# Designing a minibinder against thiamine-phosphate synthase

This site on an actinomycete thiamine-phosphate synthase poses a problem of mixed chemistry. Aromatic and aliphatic side chains lie among arginines, carboxylates and exposed backbone, so a binder has to cover nonpolar surface without stranding the polar groups beside it. All structures and binding outcomes described here are computed, and none comes from an experiment.

The target sequence is: MTLSGPTPPADASRAADPIPAAGESAAGEPAVGGSVRADRLRRLADARLYLCTPRRAEFGLFLDAVIGPAGRGGVDLVQLREKSLEWADEVRGLREIQAVGAGRGTLVSANDRADLAAFTGVDILHVGQDDVPPAFARRLVGPDVLIGQSTHSPEQFLAALADPAVDYVCVGPVHATPTKQGRPPVGLGLPRLAARHAPPFAPGAKPWFVTGGVGPDTLDDILATGARRVVVVRALTAAEDPAASAAGLARRLRTA

The 63-residue starting binder is: MDLKKTKKEVRKLLKDYPDYIIKLLSPDHLGPDEVQGSMYKKGEKKVYHFIYNVKTKEIEWDN

In silico complex, binder last:
């Protein structure tokens, strides 16, 4: 049988039948995979400050500064957003984040590429609306990796909130940002909707993070929506004192 | 599973896409006959994810 060539999303001319996952879990299986996921979910539930960053000069020192010592408020999650798109550079970046974050509770997130997440053993795969669908991503990364999804409208947010493959949701961008030219901001209405449907820290509420133009000058407006978790980029990557900036943002999020 | 042999099989199936990089992984959570892969062109953002079954010789794409 001649297989179809690679098909961009939405071409379903042929799909292989599902094959049961190896080690299909039943009662009595080792809890290692279950305990890994449970620990990651526990850390996510308490997380508030999510950094997205490319690799940069003195990356380890920068990461050490913004994550801070164990038990000190700082960045809780770090996503690598590498411009080069080279496999080796992405692996190196993710492993450097893992190394600096080890023992500090830091969640490490790969962007878009399920193969990177599976290969490096990071905590999180984050996907956008045009990336691998969450259900397929779950098959690729397995049961222990957390999956986050970006959303830009009420319809997308509610779908992600209901999707059992999605562990957290991002809502935004709420303000225009220099790094995402061409995507109009969605305003503060989307975080307000998110707060109504999934009040932060309510029992059973899926965590959600506000994206887009988040920094010291915009945080008060964002908190007023009911948001308690945010994604930052330039507020830390362009900060004169990244350690102080991260600690300050973390404290404001935790005292709100 | 012999990933070197499997990669040759997948490359032959995808011979019409010679400019694409193919990466294969065999993680424990997939079935014993399944391999996950990615196909992408150097310098481009889009990555096509798939699962390849070494018994049926079929590729299931991420859609």
């Amino acid at each position: 049988m001649t297989l179809s060539g690679p098909t961009p999303p939405a071409d379903a001319s042929r799909a292989a039948d599902p094959i049961p996952a190896a080690g299909e879990s039943a009662a009595g299986e080792p809890a290692v995979g279950g305990s890994v996921r449970a620990d990651r979910l526990r850390r996510l539930a308490d997380a508030r400050l999510y950094l997205c960053t490319p690799r940069r000069a003195e990356f380890g020192l920068f990461l050490d500064a913004v994550i801070g010592p164990a038990g000190r408020g700082g960045v809780d999650l770090v996503q690598l957003r590498e411009k080069s798109l080279e496999w080796a550079d992405e692996v190196r970046g993710l492993r450097e984040i893992q190394a600096v974050g080890a023992g500090r509770g830091t969640l490490v997130s790969a962007n878009d590429r399920a193969d990177l997440a599976a290969f490096t053993g990071v905590d999180i795969l984050h996907v956008g609306q045009d990336d691998v669908p969450p259900a397929f991503a779950r098959r690729l990364v397995g049961p222990d990796v957390l999956i986050g999804q970006s959303t830009h409208s009420p319809e997308q947010f509610l779908a992600a909130l209901a999707d059992p493959a999605v562990d957290y949701v991002c809502v935004g961008p709420v303000h225009a940002t220099p790094t995402k030219q061409g995507r109009p901001p969605v305003g503060l209405g989307l975080p307000r909707l998110a707060a109504r449907h999934a009040p932060p820290f309510a029992p059973g509420a899926k965590p959600w993070f506000v994206t887009g133009g988040v920094g010291p000058d915009t945080l008060d407006d964002i908190l007023a929506t009911g948001a308690r978790r945010v994604v930052v980029v330039r507020a830390l990557t362009a900060a004169e004192d990244p350690a102080a900036s991260a600690a300050g943002l973390a404290r404001r999020l935790r005292t709100a | 599973m012999d990933l070197k042999k499997t990669k040759k099989e997948v490359r032959k199936l995808l011979k019409d896409y010679p400019d694409y990089i193919i990466k294969l992984l065999s993680p424990d959570h997939l079935g014993p006959d399944e391999v996950q892969g990615s196909m992408y062109k150097k310098g481009e953002k889009k990555v096509y994810h798939f699962i390849y079954n070494v018994k049926t010789k079929e590729i299931e794409w991420d859609n």

In the starting model, three binder strands and their neighbouring loops lie across two target stretches, R113 to F119 and F136 to G142. Each round mutates the reference, meaning the best binder so far, and is compared with it.

1. Binder mutations E44D, I51H and N53D come together. I51, on strand 3, rests against target F136, R139 and L140, while loop residue E44 only grazes target L85 and N53 has no lasting partner. With these mutations, the modelled complex seems far more loosely bound, and the starting design remains the reference. The variant cannot be placed reliably on the target. A polar imidazole on a largely greasy patch is a plausible cause, though the three changes cannot be separated.

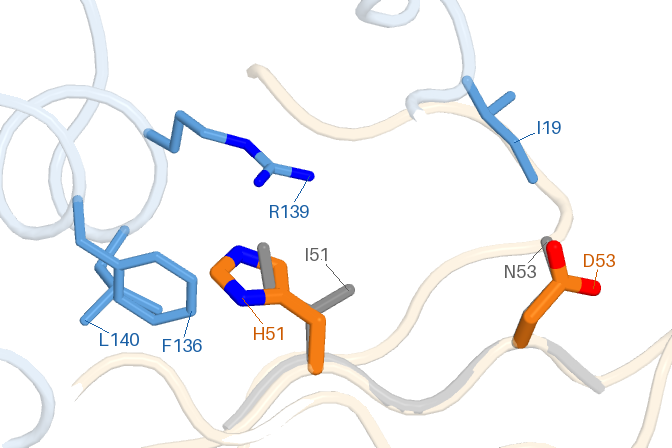
I51H and N53D, laid onto the earlier pose, with old side chains gray, new ones orange and target I19, F136, R139 and L140 blue. In every panel, a dashed line is a polar contact in that particular model; only those that persist from model to model count as bonds in the text.

2. D62P changes a loop aspartate near the binder's C-terminus that lies against target F136. In the D62P variant, the binder's predicted hold on the target is stronger, and it becomes the reference. The proline covers target V132 and P133 as well as F136. The pose shifts, and binder Y17 and H49 gain hydrogen bonds to the backbone of target T7 and A114, respectively. The ring probably fits this nonpolar ledge while restraining the end of the chain.

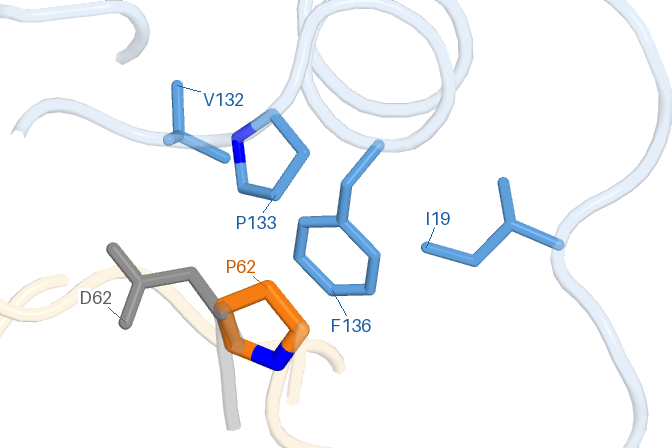
D62P beside target I19, V132, P133 and F136.

3. N63R replaces the binder's terminal asparagine, which makes no consistent contact. For this mutant, computed target binding is roughly preserved, and the reference stays. The arginine merely brushes target I19 and P133, and binder Y17 loses its hydrogen bond as the pose moves. The position seems too peripheral to offer much.

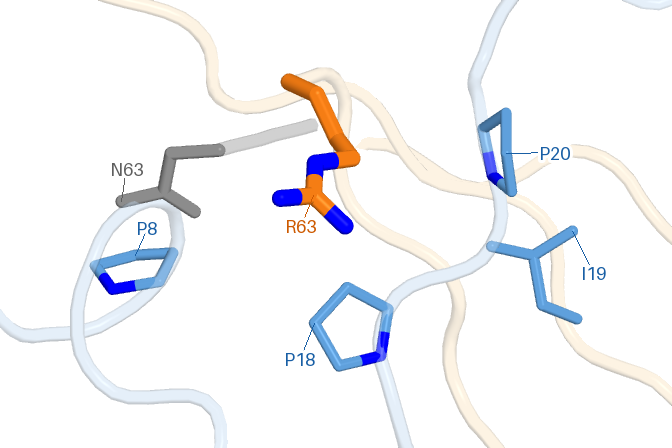
N63R with target P8, P18, I19 and P20.

4. P62V exchanges the binder proline that covers target V132, P133 and F136 for valine. With P62V, the predicted complex seems more loosely bound, so proline stays. Valine touches target F136 and L140 but leaves V132 and P133, and in the shifted pose binder Y17 and K46 lose hydrogen bonds to the target backbone. Hydrophobicity alone apparently cannot replace proline's shape.

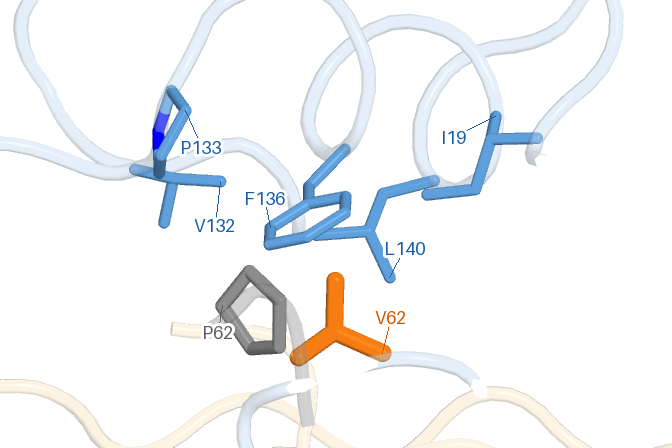
P62V among target I19, V132, P133, F136 and L140.

5. Q36R alters binder strand 2, where the glutamine leans on target L140 and hydrogen-bonds to its backbone. In the Q36R variant, the modelled hold is much weaker, and the mutation is dropped. Arginine keeps both contacts, but the binder moves: its L25 leaves target D115, and its H49 loses the bond to target A114. The long, charged side chain may be accommodated only at its neighbours' expense.

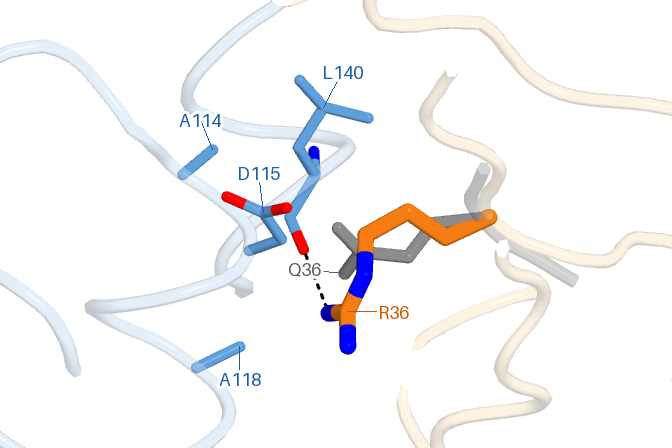
Q36R near target A114, D115, A118 and L140.

6. P62I puts isoleucine in place of the binder proline lying on target V132, P133 and F136. The mutant's predicted binding is diminished, and the reference stands. Like valine, isoleucine contacts target F136 and L140 instead, and binder K46 again loses its bond to target D130. Both results suggest that a β-branched side chain suits this ledge less well than the ring.

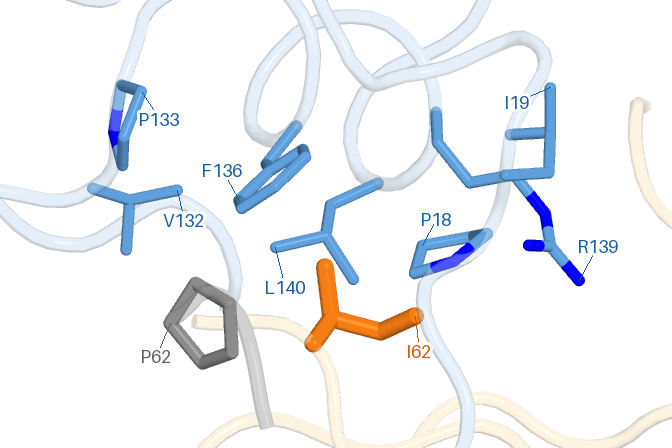
P62I with nearby target residues, including V132, P133, F136 and L140.

7. Q36I and K46N replace binder side chains that hydrogen-bond to the target backbone, Q36 at L140 and loop residue K46 at D130. With this pair, the computed complex seems more loosely bound, and neither is kept. I36 still touches target L140, but both bonds are gone, N46 finds no stable partner and the pose shifts. Either mutation could be responsible.

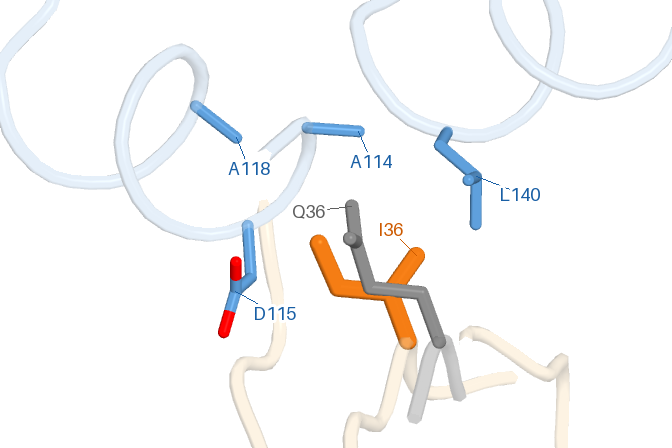
Q36I beside target A114, D115, A118 and L140.

8. Q36L, K45R and P62E are combined. Binder Q36 bonds to target L140, loop residue K45 touches target L85 close to the like-charged R81, and P62 occupies its ledge. In this variant, the binder's predicted hold is essentially unchanged, so the reference stays. In a shifted pose, L36 contacts target D115 and L140, while R45 forms salt bridges with target E90 and D112 and bonds to the backbone of N111. E62 retains proline's partners. Gains at one position may be cancelling a cost at another, perhaps the loss of proline's rigidity.

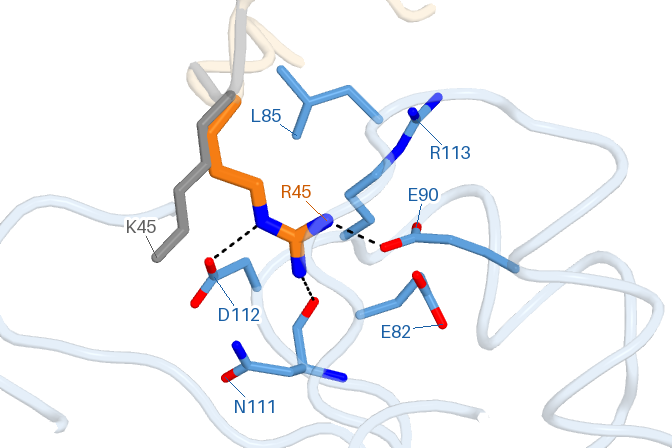
K45R, with the old binder laid onto the new pose, among target E82, L85, E90, N111, D112 and R113.

9. L30Q, E44L and I51P change two binder loops and strand 3. L30 and E44 only skim target R139 and L85, respectively, whereas I51 sits on target F136, R139 and L140. The mutant's computed binding is greatly diminished, and it is discarded. No dependable pose emerges. Proline would be expected to disrupt the strand and remove isoleucine's packing, making it the likeliest culprit, although it is not tested alone.

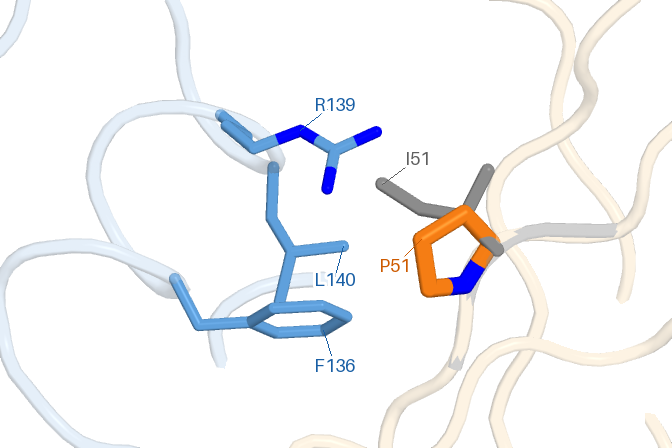
I51P, laid onto the earlier pose, with target F136, R139 and L140.

10. K23R, K45R and V47A arrive together. Binder K23, on strand 1, lies against target W87, K45 touches target L85 near R81, and loop residue V47 meets target R113. With these mutations, the modelled complex seems more tightly bound, and all three enter the reference. R23 and A47 keep the old partners, though R23 comes near the positive target R113. R45 trades the proximity of target R81 for salt bridges with E90 and D112. That pairing is an attractive explanation, but it also appeared in round 8 without a net gain, so the credit stays with the set.

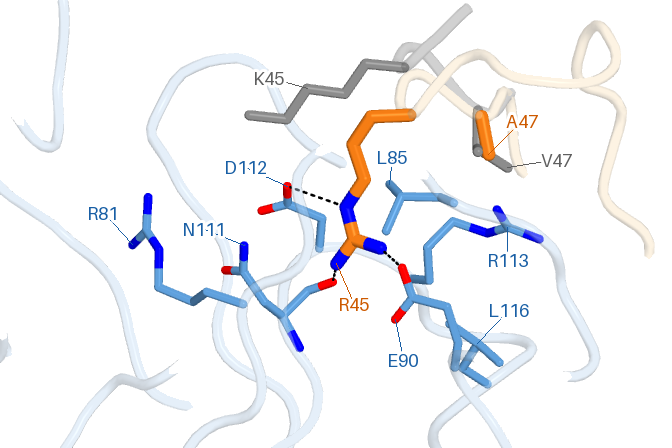
K45R and V47A with target residues including R81, L85, E90, D112 and R113.

11. F50E and E58L affect binder strands 3 and 4, where F50 lightly touches target F136 and L140, and E58 just reaches target R14. In this variant, the predicted hold is far weaker, and both are rejected. E50 hydrogen-bonds to target S4 and L58 meets target A16, but the pose shifts and binder L25 loses target F119. The phenylalanine may have been supporting the binder's own fold, which interface contacts would not reveal.

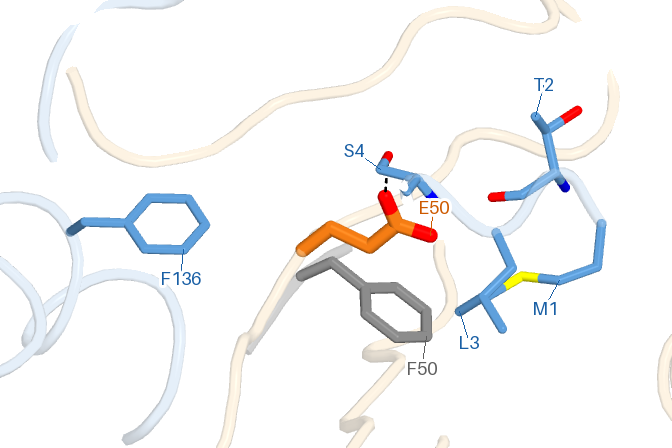
F50E with target M1, T2, L3, S4 and F136.

12. E34K and Q36L both lie on binder strand 2. E34 makes a salt bridge with target R139, and Q36 now bonds to the backbone of target D115 and L140. The double mutant's predicted binding is enhanced, and it becomes the reference. L36 nestles against those same two residues, and binder H49 gains hydrogen bonds to the side chain and backbone of target D115. Leucine may let the histidine take over that polar role. K34 puts a positive charge beside target R139, so its contacts do not explain the gain.

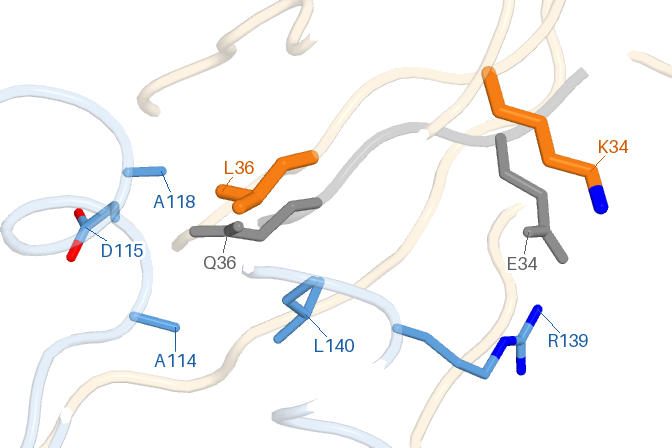
Q36L and E34K near target A114, D115, A118, R139 and L140.

13. P27Q and S38N change a binder loop proline that grazes target L140 and a strand 2 serine that hydrogen-bonds to target D115. With both, the computed complex seems more loosely bound, and the reference holds. N38 keeps the bond and Q27 remains marginal, but the pose moves and binder H49 loses its contacts with target D115. The larger asparagine may crowd the histidine, though losing the proline could also matter.

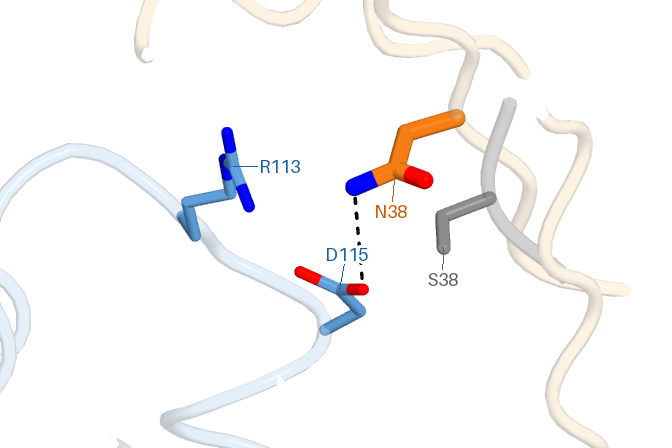
S38N beside target R113 and D115.

14. Y17R and E44R place arginines in two binder loops. Y17 bonds to the backbone of target P6 and rests on P8, while E44 hardly reaches target L85. In this variant, the modelled hold is about the same, and the reference is retained. The pose shifts, R17 has no persistent contact and R44 stays at the fringe. The tyrosine's contacts with the target's N-terminal segment therefore seem dispensable.

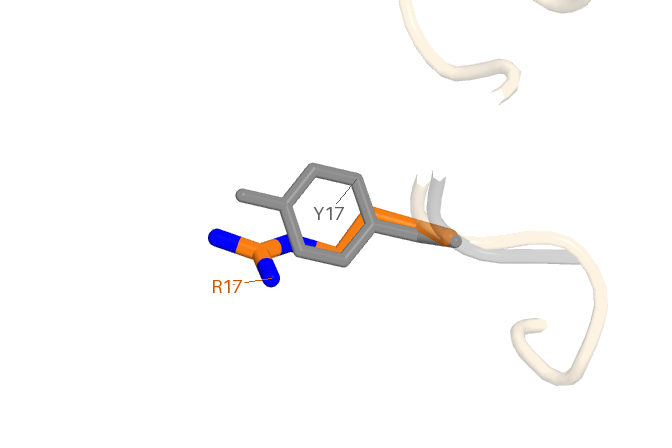
Y17R, with the old binder laid onto the new pose and no target residue near enough to draw.

15. Y17F, L25Y and P62E are made together. Binder Y17 contacts target P6 and P8, L25 on strand 1 fits against target D115, A118 and F119, and P62 covers target P133 and F136. The mutant's computed binding is sharply diminished, and it is set aside. F17 disengages, Y25 loses target D115, and E62 touches target V132 and F136. Since changes at 17 and P62E were tolerated in other combinations, suspicion falls on the bulkier Y25, without proof.

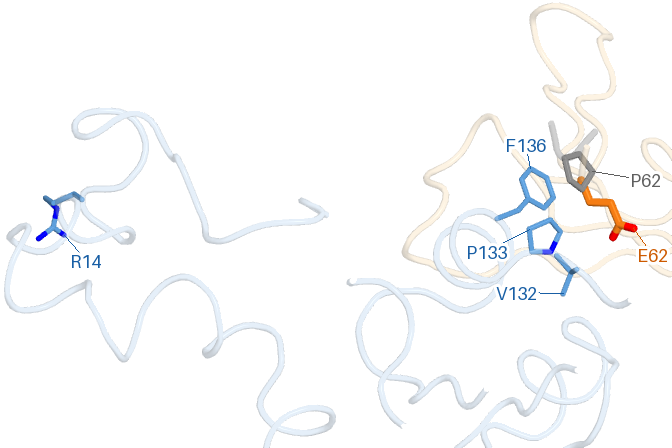
P62E with target R14, V132, P133 and F136.

The best design overall is the reference from round 12, carrying K23R, E34K, Q36L, K45R, V47A and D62P. It is predicted to bind far better than the start, with a confidently modelled interface.

Its sequence is: MDLKKTKKEVRKLLKDYPDYIIRLLSPDHLGPDKVLGSMYKKGERKAYHFIYNVKTKEIEWPN

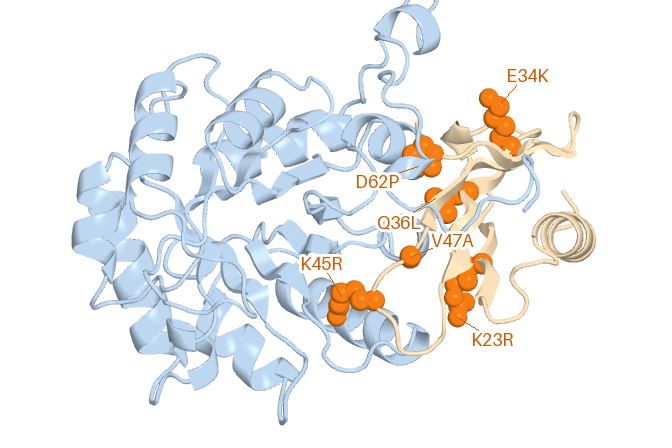
The whole final complex, with the target pale blue, the binder pale orange and side chains that differ from the start as orange spheres.

The predictions favor a binder with aliphatic side chains at the centre of its interface: I51 against target F136, R139 and L140, L25 against target D115, A118 and F119, and L36 between target D115 and L140. The clearest single preference is proline at binder position 62, over target P133 and F136. On the polar side, the favored design has H49 and a small S38 bonding to target D115, K46 reaching the backbone of target D130, and R45 paired with target D112. Binder H29, never varied, bonds to the target backbone at R139, L140 and G142.

The models argue against arginine at binder position 36 and valine or isoleucine at 62. Less directly, because the mutations came in groups, they disfavor histidine or proline at 51, glutamate at 50, and larger side chains at 25 or 38. Binder positions 17 and 63 appear more forgiving. Keeping a residue's own contacts is no guarantee here, and the predictions tend to favor side chains that also leave binder H49 seated against target A114 and D115.